# A minibinder for NAD(P)H-hydrate epimerase, swap by swap

The surface this minibinder covers on NAD(P)H-hydrate epimerase from Rhodobacter capsulatus combines a hydrophobic loop, arginine-rich helices and a strand bearing a lysine. All structures and outcomes here come from computer prediction, with nothing measured in an assay.

Target sequence: MTEILTSDDMRSLERAAIASGRASGLELMERAGAAVVEAIAEAWPDIRPPAVALRHAMILCGPGNNGGDGFVVARLLRRRGWKVTLYLYGEADRLPPDARANHDRWRRIGTIAPLPAAPDFSSADLVVDALFGLGLTRPLTGFGPIFAALASAGRPVLAIDLPSGRDADARADAAGWPSAPCSLAVTFHREKPAHAQLRAEGIGVIVKPIGL

Starting binder, 94 residues: MKLIPKAKDLEEAYKFLENLEVEIDDEAQYPGARVIFAKDGNIYLIVPIKGDEVMIILRANVDKEEIEKDKELMELLEELKENKEEALEKLLKR

In silico complex, binder last:
């Protein structure tokens, strides 16, 4: 039994589940977002909002399906009484279909602001990094100020799948690519090769089932 | 001031707002309550009552900028810390 999957193997498993009718892409995205919310409660049990005091999640959604997971997380945290600030990198009308559906669902109950070049994270109790996950094939450019702001604020950062900027397959030529600071990565179904590197760096990794 | 049913916990209160498609603009922590500023100009107070139970109190037709100028409201919110039942009764009468 293989406990580690490449990004291509993971993508193939998801496509097969969708093609067979075992799950839709929207169902998988909902399960992924719910698993992230579950992981937040497990990793930080004292972070839950009480009735009066606020807990503030700042969620950074990217232009792909990783950002789609971020929109699900936003809706589910709002449902649990979190104050949610959500930033989108990219254009809403270019989102993939499942991410767009969850973007639209969040938009009915919350606001979406463009991701600033250097956000102020000082009010966050938690930052959710949903910018980029498994599909990155080149180093990110232009995210230095965002990553510096995350590092400077010193708040907990949860990455969906991987810290944005990491190569999921841990290829040697991706060593040293700029990436977001990260306290905890939450990945789905199986670890990817990059998660071993994260563990070696002292970053938490939680693997959640999503019914694959 | 409209009556809004009690919720068994904070999550049920937020599900109620979600089902009404309340678009939240901002939230603020006050003594004894949190205040939700909706984009339509409505304001929702979430007030703990007993155990995990909360009450949702709607204030319609209140300008966001005018909330802090409403000295009676601000005084009632401060009183929720000490004399919750009495302050809540006054708040509901408004």
């Amino acid at each position: 039994m293989t406990e580690i999957l490449t990004s291509d193997d993971m993508r193939s498993l998801e496509r097969a589940a969708i093609a067979s009718g075992r799950a839709s892409g929207l169902e998988l995205m909902e399960r992924a977002g719910a698993a992230v919310v579950e992981a937040i409660a497990e990793a930080w049990p004292d972070i839950r909002p009480p009735a009066v005091a606020l807990r503030h999640a700042m969620i950074l959604c990217g232009p792909g399906n990783n950002g789609g997971d971020g929109f699900v997380v936003a809706r589910l945290l709002r449902r649990r009484g979190w104050k949610v600030t959500l930033y989108l990198y990219g254009e809403a009308d270019r989102l993939p279909p499942d991410a767009r559906a969850n973007h639209d669902r969040w938009r009915r109950i919350g606001t979406i602001a463009p991701l600033p070049a250097a956000p102020d994270f000082s009010s966050a109790d938690l930052v959710v990094d949903a910018l980029f996950g498994l599909g990155l094939t080149r180093p990110l450019t232009g995210f230095g100020p965002i990553f510096a702001a995350l590092a400077s604020a010193g708040r907990p950062v949860l990455a969906i799948d991987l810290p944005s900027g990491r190569d999921a397959d841990a290829r040697a030529d991706a060593a040293g690519w700029p990436s977001a600071p990260c306290s905890l990565a939450v990945t789905f179904h199986r670890e990817k090769p990059a998660h071993a590197q994260l563990r070696a760096e002292g970053i938490g990794v939680i693997v959640k089932p999503i019914g694959l | 001031m409209k009556l809004i049913p009690k919720a068994k916990d904070l999550e049920e209160a937020y599900k109620f707002l979600e089902n009404l498609e309340v678009e939240i603009d901002d939230e603020a922590q006050y003594p004894g309550a949190r205040v939700i500023f909706a984009k339509d100009g409505n304001i929702y107070l979430i007030v703990p009552i007993k155990g995990d139970e909360v009450m949702i109190i709607l204030r319609a037709n209140v300008d966001k900028e005018e909330i802090e100028k409403d000295k009676e409201l601000m005084e009632l919110l401060e009183e929720l810390k000490e004399n919750k039942e009495e302050a809540l009764e006054k708040l509901l009468k408004r």

Round 1. The predicted interaction with the target is essentially unaffected by Q29E+K84R. On the binder's first strand, glutamate matches glutamine's shape, lying against target V52, A53 and L54 and keeping the hydrogen bond to L54's backbone. Binder position 84, in the third helix, has no lasting contact. The starting design remains the incumbent, the best so far.

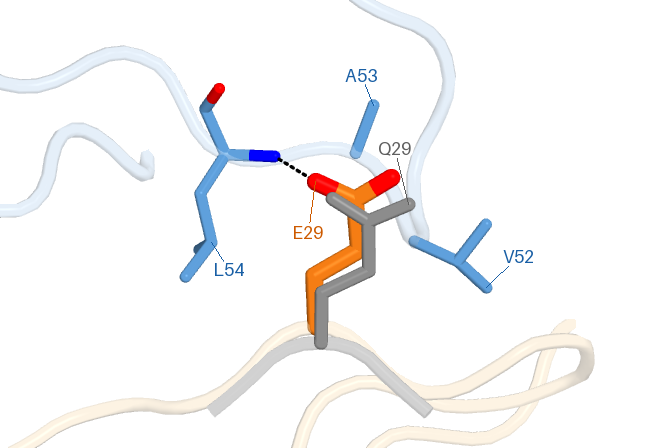
Q29E beside target V52, A53 and L54, with the old side chain gray, the new one orange and target residues blue. Throughout, dashed lines are the polar contacts of just the one model drawn; the text counts only contacts that most of the models share.

Round 2. L58E+L91F is a predicted gain for binding. Neither position, in the binder's fourth strand and third helix respectively, holds a target contact before or after, so contacts do not explain the gain. Both swaps enter the incumbent.

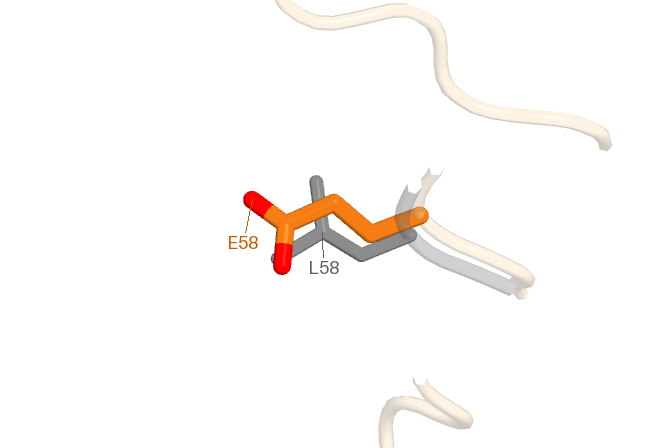
L58E, with no target residue near enough to draw.

Round 3. Q29E+A60K is expected to leave the binder slightly better able to bind. Binder E29 keeps target V52 and A53 but releases L54, while binder R34 picks up V52. Position 60, on the fourth strand, stays out of steady contact. The pair is carried forward, though neither swap can be credited alone.

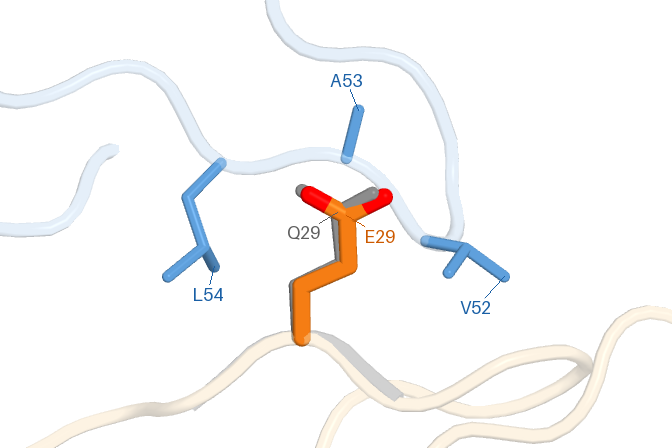
Q29E with target V52, A53 and L54.

Round 4. Once E29I+P31E is in the sequence, computed affinity is lower. Isoleucine adds target L54 to its contacts with V52 and A53, and loop position 31 has no regular partner either way. However, binder L10 loses target P49, and binder R34 loses V52 and L54, which may outweigh the addition. The incumbent stays.

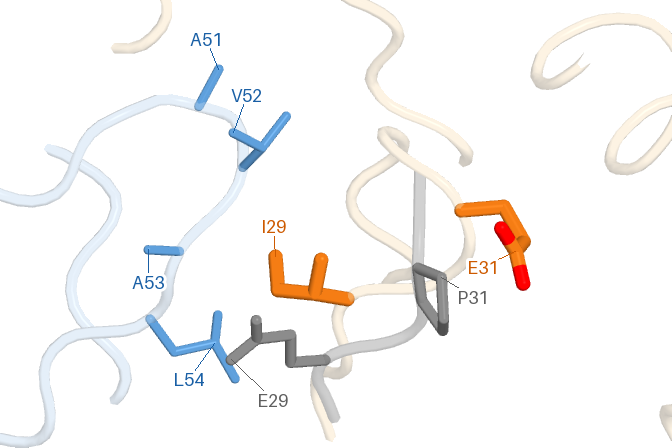
E29I+P31E near target A51, V52, A53 and L54.

Round 5. The modelled interaction is about the same with E23L. Leucine rests on target I109 and G110 just as glutamate does, suggesting that this binder loop position needs no charge. A new salt bridge from binder E21 to target R108 brings no evident net benefit, and the swap is dropped.

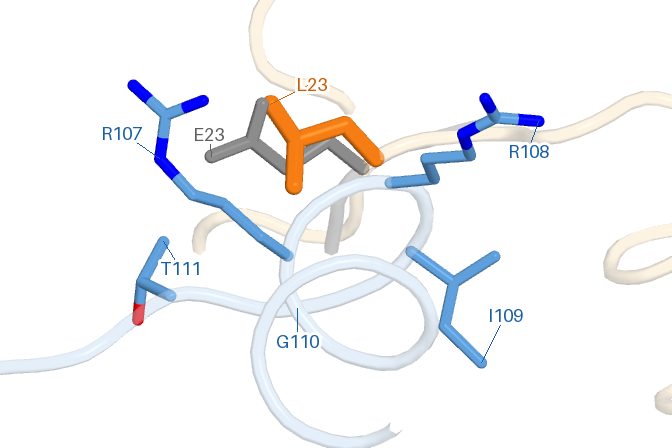
E23L alongside target R107 through T111.

Round 6. E75K+L76F is predicted to be binding-neutral. Both positions lie in the binder's second helix without a persistent target contact, which may be why a charge reversal and a bulkier side chain are tolerated. The incumbent is unchanged.

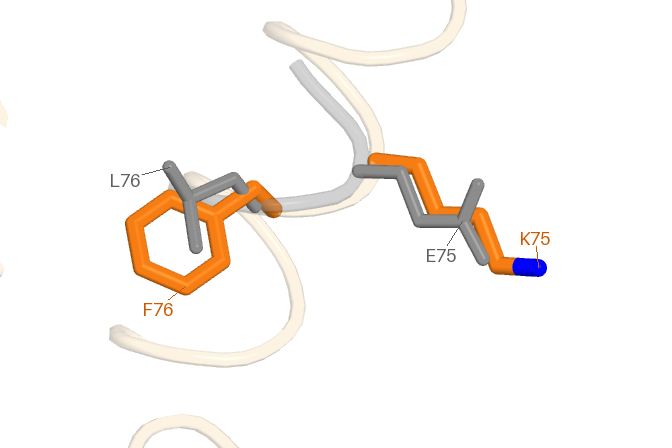
E75K+L76F, with no target residue within drawing range.

Round 7. I24M+D25K is expected to leave the binder less able to bind. In the loop, methionine preserves the contact with target R78 and the backbone hydrogen bond to I109. On the first strand, lysine only grazes target T111, as aspartate does. Binder K39 now sits near target R107, so repulsion on this positive surface is a plausible cause, though the swaps are not separated. Neither is kept.

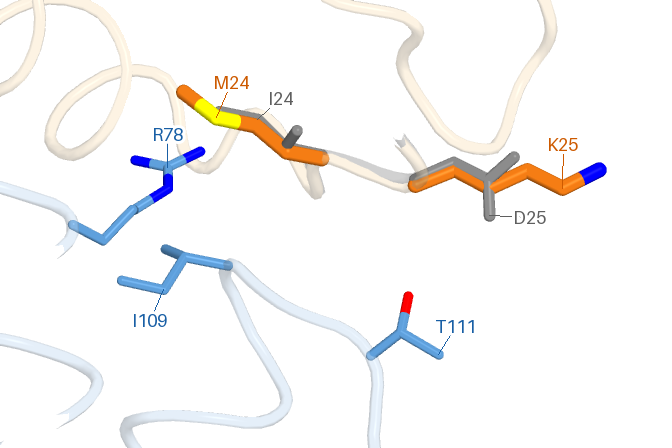
I24M+D25K with target R78, I109 and T111.

Round 8. With D25V in the sequence, predicted affinity is slightly higher. Where aspartate merely brushes target T111, valine settles against it. A small, branched, nonpolar side chain probably suits threonine's methyl group and costs less to remove from water than a carboxylate. This single swap joins the incumbent.

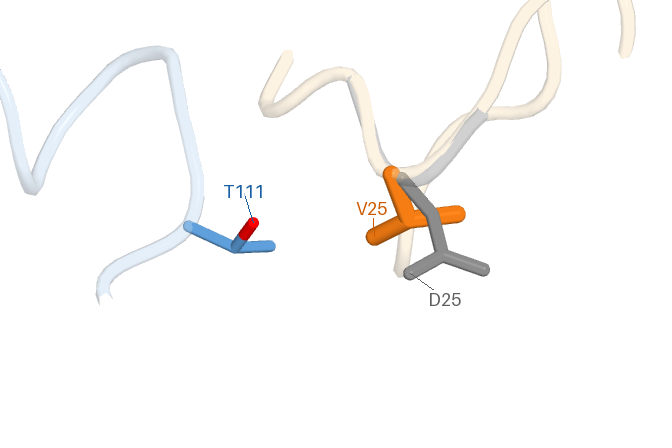
D25V next to target T111.

Round 9. The computed interaction suffers badly with I24F+E29I. Phenylalanine hardly reaches target R78, and the backbone hydrogen bond to I109 disappears. Binder Y14 also loses R78, and binder E18 and E23 lose I109. New salt bridges elsewhere and I29's added contact with target L54 do not compensate. The rigid ring may pry this region apart, although E29I also appears in round 4's loss. The incumbent holds.

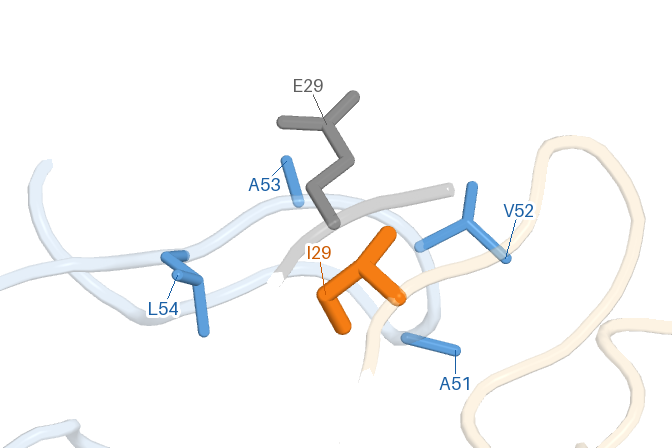
E29I beside target A51, V52, A53 and L54.

Round 10. I57L+N61G is modelled as binding-neutral. These positions, in the binder's fourth strand and a loop, engage the target in neither version. Binder K15 gains contact with target R79, and binder E29 hydrogen-bonds to the backbone of target L54, apparently to little effect. The pair is set aside.

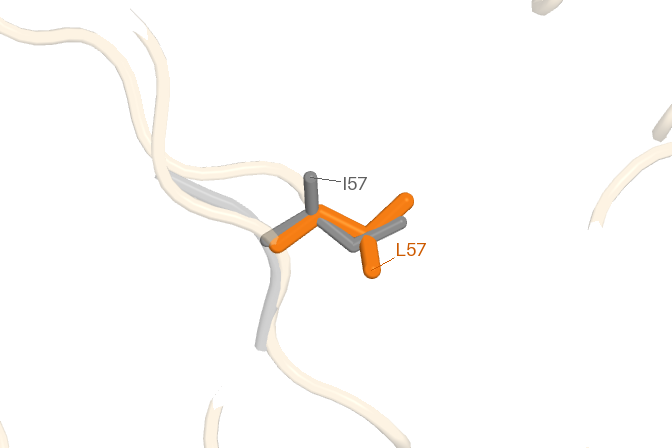
I57L, with no target residue close enough to show.

Round 11. I57L+E86K is expected to leave the binder just as able to bind. Position 86, in the third helix, lacks a stable target contact, as does 57. The extra contacts of round 10 recur, again without displacing the incumbent.

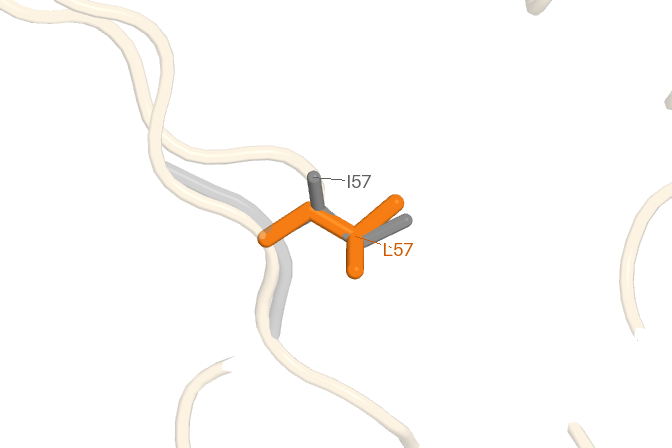
I57L, with the target too distant to draw.

Round 12. Once L10E+Y14Q is in place, predicted affinity is far lower. In the incumbent's first helix, L10 sits against target P49, A51 and G81, and Y14 against R78, R79 and G81. The variant cannot be placed reliably on the target, so its contacts are unknown. Replacing leucine and an aromatic ring with polar groups likely removes an anchor. Both swaps are discarded.

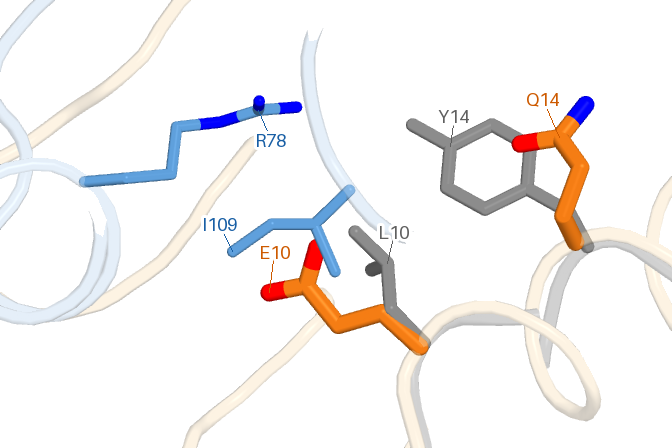
L10E+Y14Q with target R78 and I109, the old binder overlaid on the new pose.

Round 13. The predicted interaction suffers with E27D. On the first strand, aspartate retains target L54 and K83, and even adds a salt bridge to R78 and a backbone hydrogen bond to K83. These contacts do not explain the loss; perhaps the shorter side chain makes them only under strain. The incumbent keeps glutamate.

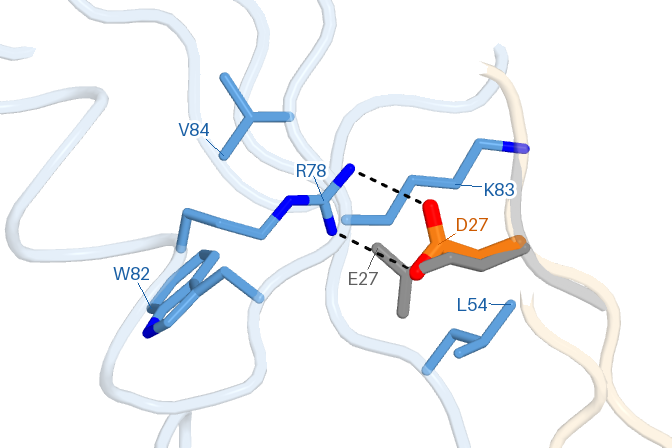
E27D among target L54, R78, W82, K83 and V84.

Round 14. G32K+K84P is computed to be binding-neutral. Binder loop position 32 only skims target V52 as either glycine or lysine, and position 84 still has no steady partner. Proline often disrupts helices, but no clear penalty shows here. Neither swap is adopted.

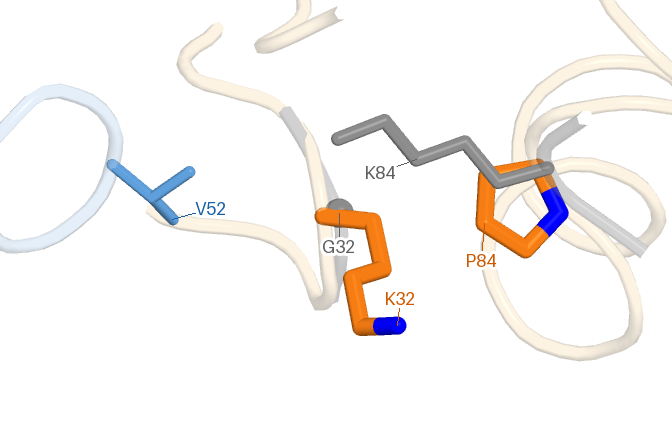
G32K+K84P with target V52.

Round 15. D63N+L76F is expected to leave the binder slightly better able to bind. Loop position 63 and second-helix position 76 have no lasting target contacts before or after, leaving the gain unexplained. L76F is also part of round 6's neutral pair, but the partner and background differ, so D63N is not isolated. Both are carried forward.

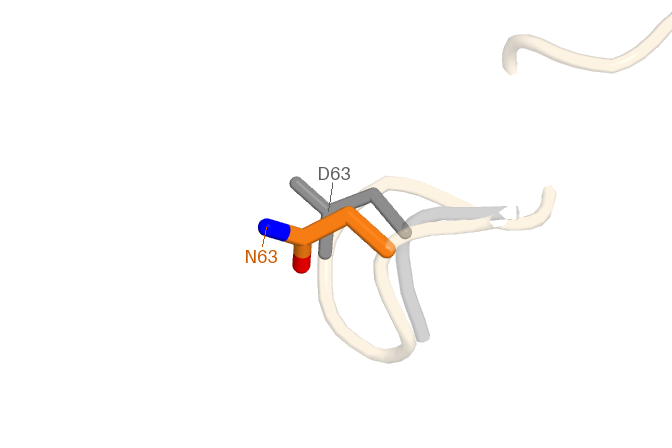
D63N, with no target residue near enough to appear.

Round 16. With Y14E+P48F in the sequence, modelled affinity is far lower. Binder Y14 normally lies against target R78, R79 and G81, and binder P48, on the third strand, against A51 and V52. No trustworthy bound arrangement emerges for the variant. Glutamate may be a poor substitute for the ring despite the nearby arginines, or phenylalanine may crowd the target loop. The incumbent stands.

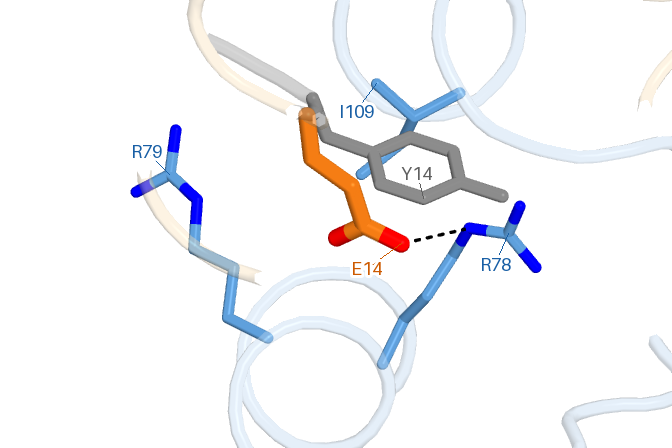
Y14E with target R78, R79 and I109, the old binder superimposed on the new pose.

The best design overall carries D25V+Q29E+L58E+A60K+D63N+L76F+L91F and is predicted to bind far better than the start.

Final sequence: MKLIPKAKDLEEAYKFLENLEVEIVDEAEYPGARVIFAKDGNIYLIVPIKGDEVMIIERKNVNKEEIEKDKELMEFLEELKENKEEALEKFLKR

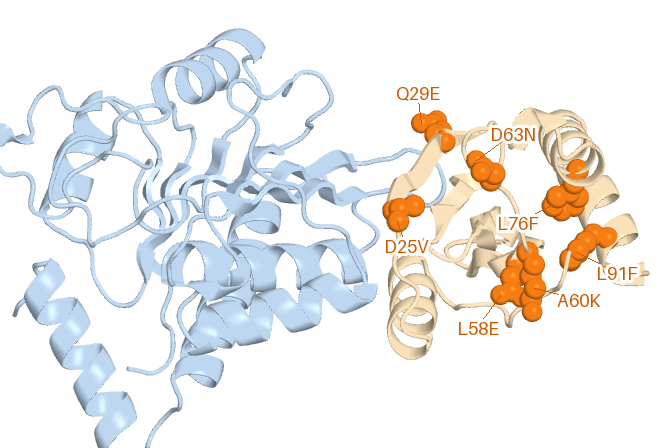
The final complex, with the target pale blue, the binder pale orange and side chains that differ from the start as orange spheres.

The predictions favor a binder with leucine at 10 and tyrosine at 14, covering target P49, A51, R78, R79 and G81. They favor isoleucine at 24, against target R78 and backbone-bonded to I109, and valine at 25 against target T111. Binder acids meet the target's positive charges: E18 pairs with R79, D26 with K83 and E27 with R78. Along the target's hydrophobic loop, binder E29 and P48 supply close packing, while binder R34 hydrogen-bonds to the backbone. Some predicted gains come from swaps outside the contact surface, for reasons the contacts do not reveal.

The predictions disfavor shortening binder E27. On the evidence of paired swaps, they also argue against polar replacements at 10 and 14, phenylalanine at 24 or 48, isoleucine at 29, and methionine at 24 together with lysine at 25.